User: The target is a phage tail-collar fibre protein from Salibacterium: MAVKKAVTITRRTKSAEASAGVDTLTAIAQVGWGDGGHDSSTGDVNDPDPDGTQAAGEFLVKDIENVTVNGTNAVIEVVLSADEGNGRNISSVALYDEDADPVVFVNFSPKGKDSDTIIEIDLTEEH
The starting nanobody, numbered sequentially along its chain, is: QVQLVESGGGLVQPGGSLRLSCAASGIDFRISAAGWYRQAPGKQRELVARSDSRGRAGYADSVKGRFTISRDNDKSTVYLQMNSLKPEDTAVYYCNINYKYIDDPKLRTSWGQGTQVTVSS

This is the structural model for those sequences.
Amino acid sequence: MAVKKAVTITRRTKSAEASAGVDTLTAIAQVGWGDGGHDSSTGDVNDPDPDGTQAAGEFLVKDIENVTVNGTNAVIEVVLSADEGNGRNISSVALYDEDADPVVFVNFSPKGKDSDTIIEIDLTEEH
Amino acid sequence: QVQLVESGGGLVQPGGSLRLSCAASGIDFRISAAGWYRQAPGKQRELVARSDSRGRAGYADSVKGRFTISRDNDKSTVYLQMNSLKPEDTAVYYCNINYKYIDDPKLRTSWGQGTQVTVSS
Repeated sequence: MAVKKAVTITRRTKSAEASAGVDTLTAIAQVGWGDGGHDSSTGDVNDPDPDGTQAAGEFLVKDIENVTVNGTNAVIEVVLSADEGNGRNISSVALYDEDADPVVFVNFSPKGKDSDTIIEIDLTEEH
Repeated sequence: QVQLVESGGGLVQPGGSLRLSCAASGIDFRISAAGWYRQAPGKQRELVARSDSRGRAGYADSVKGRFTISRDNDKSTVYLQMNSLKPEDTAVYYCNINYKYIDDPKLRTSWGQGTQVTVSS
């Protein structure tokens, strides 16, 4: 499965502000799921736009249940449930912080979703 | 809970304009992000426009250059200015917001009930 990932310019800016003592860095709070992370004609994975505001083709945003720290990484478990996203080719995910600002965009090879499937992804914010 | 009421929908001719409003009501809250979604008959809901907490706007390709999201935080109201409307824009439009209560770091979400936009001659 091809995967392309970008930390957003907004997150990088907020990290710099935190390092400079201007503000504090807000926690990761929500996941956005989308079906626009791939080229519909070729199936190729699109480069995520680090200056974007939402997941490509975003159709659902939900609260994150689990964030853990493993070494220098924040690890975020995200789940697309059996009743969510059915009939779509899932190919994008975004993380948002407690201000609803984008943190990371991840695009990946499209995965067909139906009511018999659950999609689970572990996302890492590396530091 | 923060409740949303959309208004401003209606019937308009192709090439016309509408301005949707989404009024948020509640006690001691602040809007972080806001968005507009639409759902046409027989189609899946799609994101139309979103404004993040820093005021950056993103748009679906199908509406870029024609639609503008804005908001007035003092009135707790989110707007969608829709220009150069096409029959393909016919849908129920829903707003949503991400918000926080004062002194509560939990990010919360609320959705409106929807307003119909119909573009036909």

Reply: All the structures and binding outcomes discussed here are computed predictions, not measurements.

User: What does Lys100→Tyr do in the nanobody's CDR3?

Reply: Lys100 forms a salt bridge with target Asp99 and lies against target Glu98, hydrogen-bonding to its backbone. The mutant underperforms in silico and is dropped. It has no reliable pose, but losing a positive charge beside acidic residues is a plausible cost.

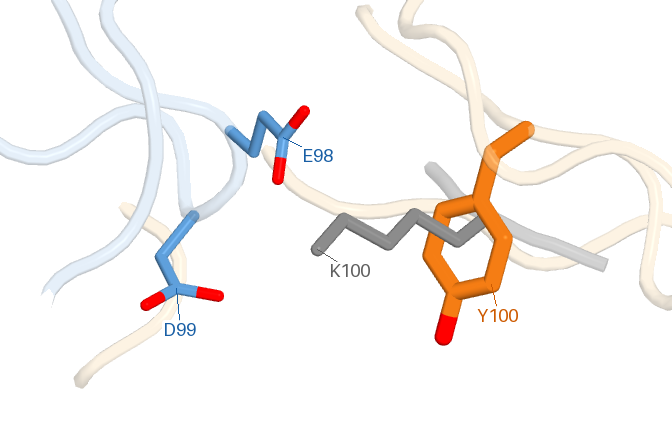
Lys100→Tyr near target Glu98 and Asp99, with the old side chain gray, the new one orange and target residues blue. Only one of the repeated predictions is pictured each time, with dashes for its possible hydrogen bonds; the text follows the consensus of the predictions, so the two can differ.

User: What about Ser32→Pro/Lys100→Asn?

Reply: Ser32, in CDR1, rests against target Asp99, the salt-bridge partner of binder Lys100. Predicted binding is weaker, so the starting design remains the parent. The docking is uncertain. The missing charge may matter again, though proline could also distort CDR1.

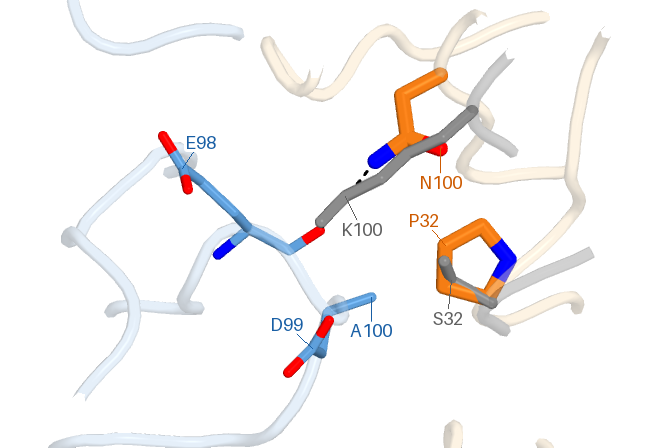
Ser32→Pro/Lys100→Asn with target Glu98, Asp99 and Ala100.

User: And Leu107→Arg?

Reply: This CDR3 leucine touches target Gln30, Glu98 and Ala100. The mutation is predicted to improve binding, and the mutant becomes the parent. Arg107 meets target Thr26, Glu98 and Asp99, forming a salt bridge with the last, which suggests that this acidic loop suits a positive side chain. The pose also shifts: binder Ala33, Leu47 and Arg54 gain contacts with target Asp99, Val61 and Thr10 respectively, while the framework loses its hydrogen bonds to target Arg88.

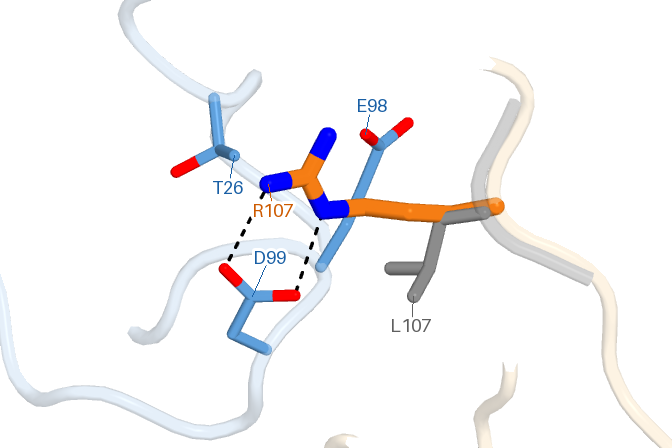
Leu107→Arg with target Thr26, Glu98 and Asp99, the old binder laid onto the new pose.

User: How does Ala57→Ser/Tyr59→His fare?

Reply: Both CDR2 residues make hydrogen bonds through their backbones, Ala57 to target Thr53 and Tyr59 to target Gln54. This mutant is a poorer predicted binder and is set aside. No dependable pose emerges, and backbone contacts alone don't explain why the side chains matter.

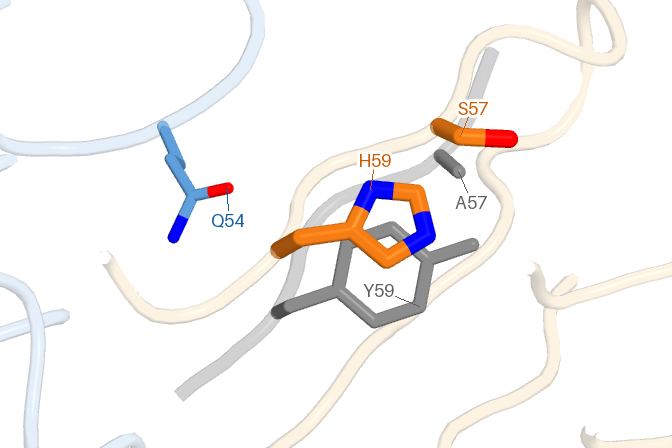
Ala57→Ser/Tyr59→His beside target Gln54.

User: What does Ala57→Asn do by itself?

Reply: It replaces the same alanine, whose backbone bonds to target Thr53. The change is predicted to be severely damaging, so alanine stays. The mutant cannot be placed with confidence, but a larger polar side chain may disturb the local shape of CDR2.

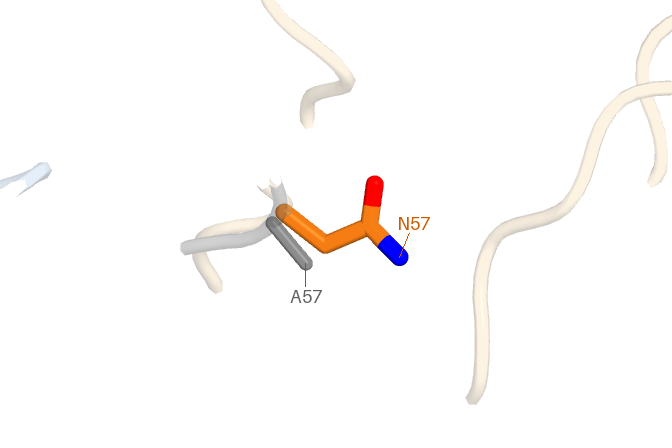
Ala57→Asn, with no target residue close enough to be drawn.

User: What happens with Arg50→Phe/Arg54→His?

Reply: In CDR2, Arg50 forms a salt bridge with target Glu58 and touches target Tyr96, while Arg54 hydrogen-bonds to target Thr10. Predicted binding is much weaker, and both arginines are retained. The pose is unresolved. Removing positive charge from a largely acidic interface is a likely cause, though neither mutation can be singled out.

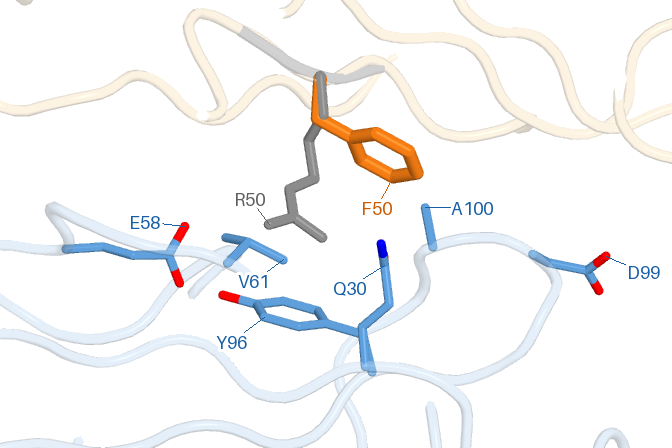
Arg50→Phe with target Gln30, Glu58, Val61 and Tyr96, the mutant laid onto the parent's pose.

User: And Arg56→Gln?

Reply: Arg56, also in CDR2, pairs with the charge of target Asp51 and bonds to its backbone. It also hydrogen-bonds to target Thr10 and lies against target Thr53. The mutant underperforms badly in silico and is discarded. It finds no convincing pose, perhaps because the shorter, neutral glutamine cannot sustain the network that holds this arrangement.

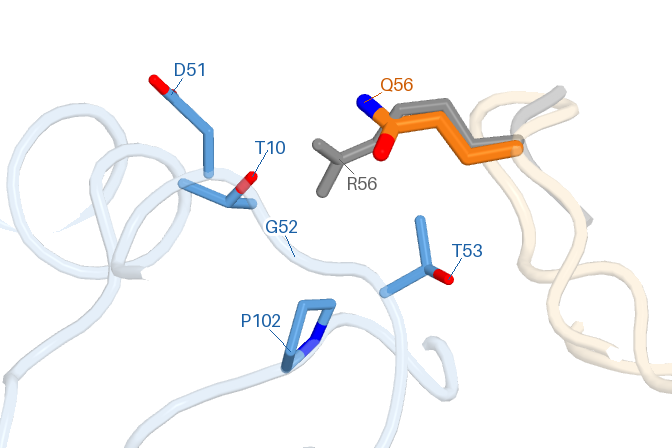
Arg56→Gln among target Thr10, Asp51, Gly52 and Thr53.

User: What about Ser32→Lys?

Reply: In the current parent, this CDR1 serine only grazes target Asp99. The mutant is a better predicted binder and takes over as parent. Lys32 packs against that aspartate, while binder Arg107 stops packing there and binder Asp61 loses contact with target Gly57. Lys32 makes no salt bridge in this model, but its reach and charge probably suit the acidic loop.

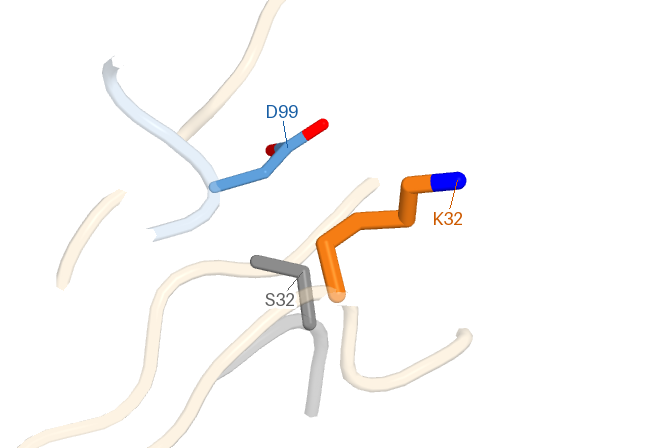
Ser32→Lys next to target Asp99.

User: How does Arg56→Ile/Asn98→Trp compare?

Reply: Arg56 still engages target Thr10, Asp51 and Thr53, and now the backbone of target Gly52 too. Asn98, in CDR3, hydrogen-bonds to the backbone of target Glu98. The pair is predicted to impair binding greatly and is not kept. There is no trustworthy pose to inspect. Losing the arginine's network could be enough to explain this, so the tryptophan's effect is unclear.

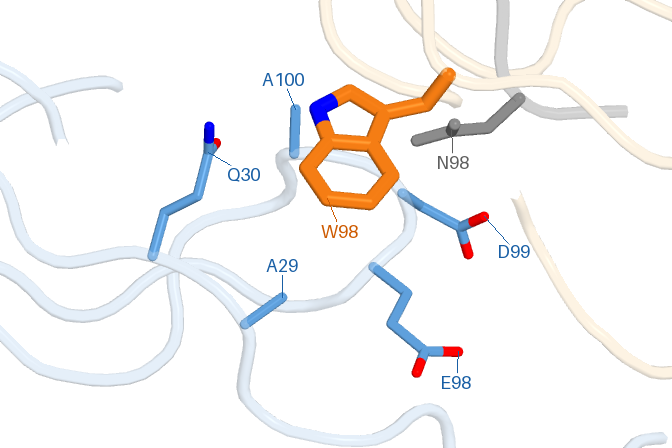
Asn98→Trp with target Ala29, Gln30, Glu98, Asp99 and Ala100.

User: What does Arg56→Gln do now that the parent carries Lys32?

Reply: The arginine has the contacts just described, centred on target Asp51. Predicted binding is again far weaker, and the parent stands. The docking is again uncertain, and the added lysine apparently cannot make up for the lost CDR2 anchor.

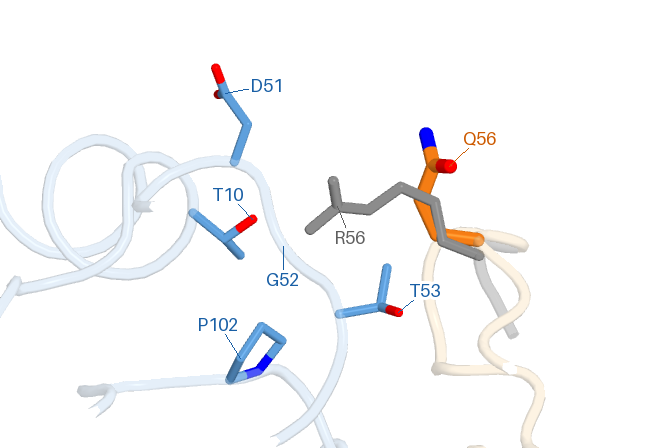
Arg56→Gln with target Thr10, Asp51, Gly52, Thr53 and Pro102.

User: And Asp52→Asn/Asn98→Trp?

Reply: Asp52, in CDR2, touches target Ala100 and Asp101, which puts negative charges close together. Binder Asn98 bonds to the backbone of target Glu98. This mutant outperforms the parent in silico by a wide margin and replaces it.

Asn52 keeps the contact with target Ala100 without the repulsion. Trp98 spreads over target Ala29, Gln30, Glu98 and Ala100 and hydrogen-bonds to target Asp63. The pose shifts, and binder Lys32 now forms a salt bridge with target Asp99. Framework Tyr37 trades its hydrogen bond to target Gln30 for one to the backbone of target Val61, and framework Gln44 reaches the backbone of target Asp83. Charge relief and broader packing may both contribute, but neither mutation is tested alone.

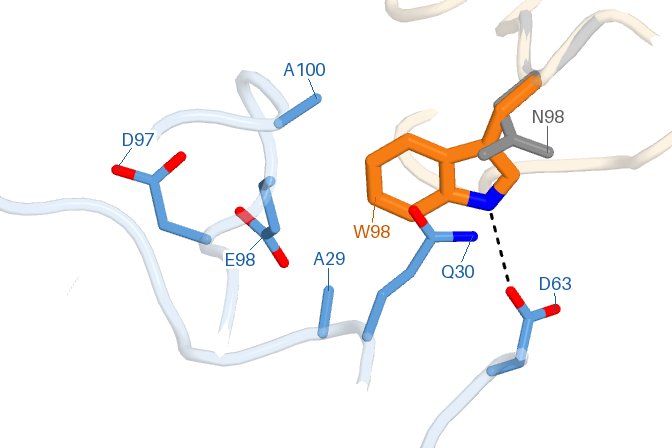
Asn98→Trp with target Ala29, Gln30, Asp63, Glu98 and Ala100, the old binder laid onto the new pose.

User: What does Thr109→Leu do?

Reply: This CDR3 threonine only brushes target Asp63. The mutant is a far poorer predicted binder, so threonine stays. Leu109 makes no consistent contact with the target, and the contacts don't explain so large an effect.

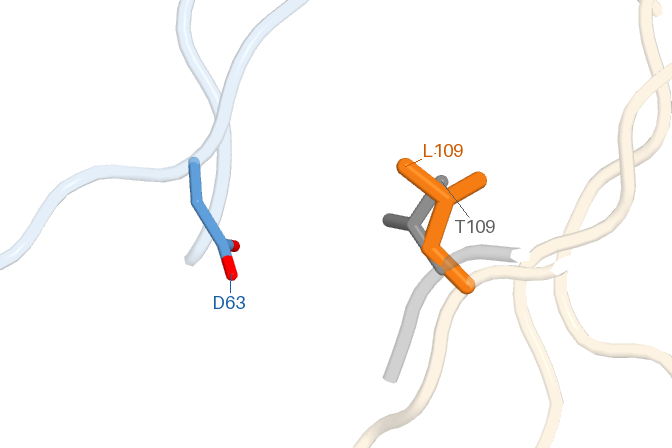
Thr109→Leu near target Asp63.

User: How about Arg56→Ile/Pro105→Ile?

Reply: Arg56 now hydrogen-bonds to target Thr10 and touches target Thr53, while Pro105 in CDR3 has no lasting target contact. The pair is predicted to be tolerated, with binding about the same, and the parent is unchanged. Ile56 still touches target Thr53, and Ile105 finds no steady partner. The arginine has probably become replaceable because it no longer pairs with target Asp51 in the shifted pose.

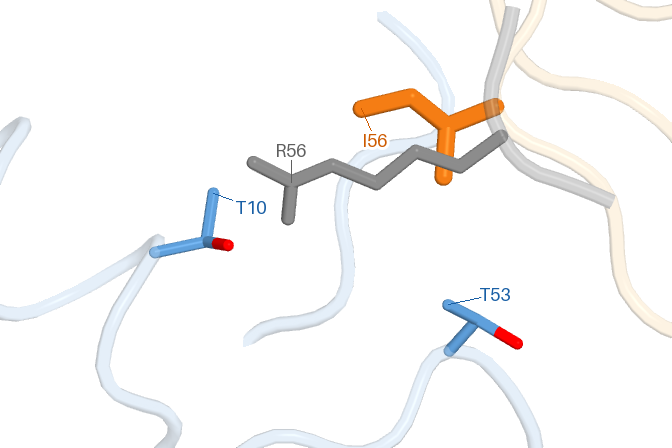
Arg56→Ile beside target Thr10 and Thr53.

User: What happens with Arg30→Glu/Arg56→Ile/Arg108→Lys?

Reply: Arg56 contacts target Thr10 and Thr53, whereas neither Arg30 in CDR1 nor Arg108 in CDR3 steadily touches the target. The combination is predicted to be advantageous and is carried forward. Ile56 sits against target Thr53 and Pro102, while Glu30 and Lys108 make no stable contacts. Nonpolar packing on the proline may help, but the previous mutant also has Ile56 and shows no gain, so the credit belongs to the set.

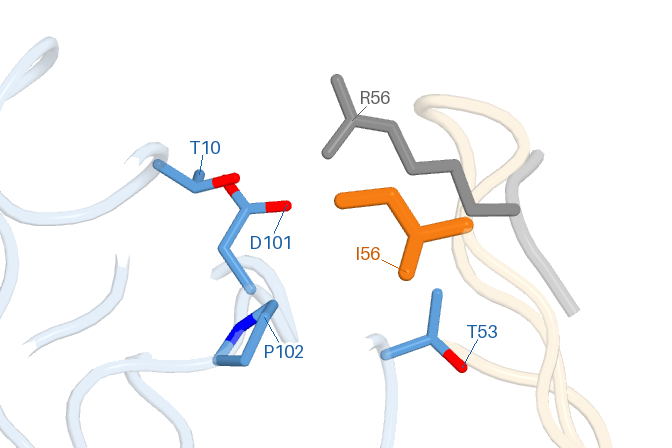
Arg56→Ile with target Thr10, Thr53, Asp101 and Pro102.

User: And Arg54→Ser?

Reply: This CDR2 arginine lies against target Asp101 in a salt bridge, but is also near the positive target Lys14. Predicted binding is essentially unchanged, and the parent keeps Arg54. Ser54 scarcely reaches the aspartate, so the lost attraction and the relieved repulsion may cancel.

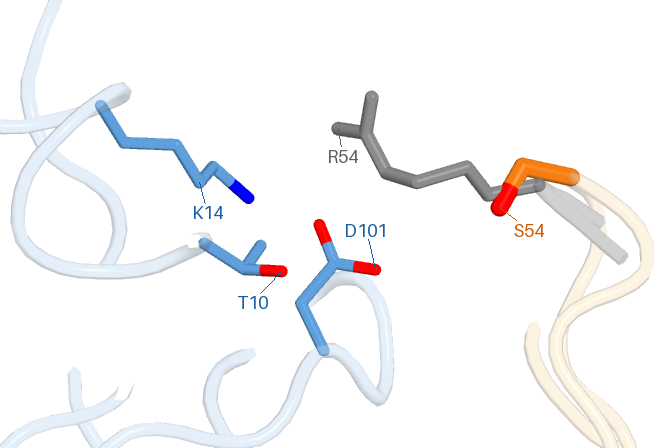
Arg54→Ser with target Thr10, Lys14 and Asp101.

User: Which design comes out best overall?

Reply: The one carrying Arg30→Glu/Ser32→Lys/Asp52→Asn/Arg56→Ile/Asn98→Trp/Leu107→Arg/Arg108→Lys. It is a far better predicted binder than the starting nanobody, and its interface is modelled with confidence.

Its sequence is: QVQLVESGGGLVQPGGSLRLSCAASGIDFEIKAAGWYRQAPGKQRELVARSNSRGIAGYADSVKGRFTISRDNDKSTVYLQMNSLKPEDTAVYYCNIWYKYIDDPKRKTSWGQGTQVTVSS

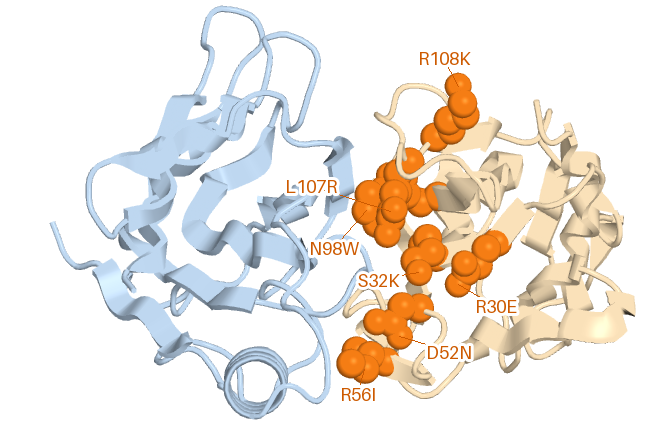
The whole final complex, with the target pale blue, the binder pale orange and the side chains that differ from the start as orange spheres.

User: What does this target want from a binder?

Reply: The predictions favor positive or neutral polar side chains facing the target's acidic loop from Glu98 to Asp101. Binder Lys32 pairs with target Asp99, Arg107 holds the backbone of target Glu98, and Asn52 hydrogen-bonds to target Ala100 and Asp101. Together with that asparagine, they favor a large aromatic residue at binder position 98, covering target Ala29 and Gln30 and bonding to target Asp63.

In CDR2, Ala57 and Tyr59 offer their backbones to target Thr53 and Gln54, and Arg50 bonds to target Gln30. Binder position 56 appears to need arginine while it pairs with target Asp51, but accepts isoleucine in the final pose, where position 54 also tolerates serine. The framework contributes too: Tyr37 and Leu47 line the target from Glu58 to Val61, Gln44 bonds to the backbone around target Gly85, and Glu46 pairs with target Arg88.

The predictions argue against enlarging binder Ala57, placing leucine at 109, or removing Arg50 and Arg54 together. They also disfavor a neutral replacement for Lys100, at least in the starting pose, and suggest keeping negative charge away from target Asp101.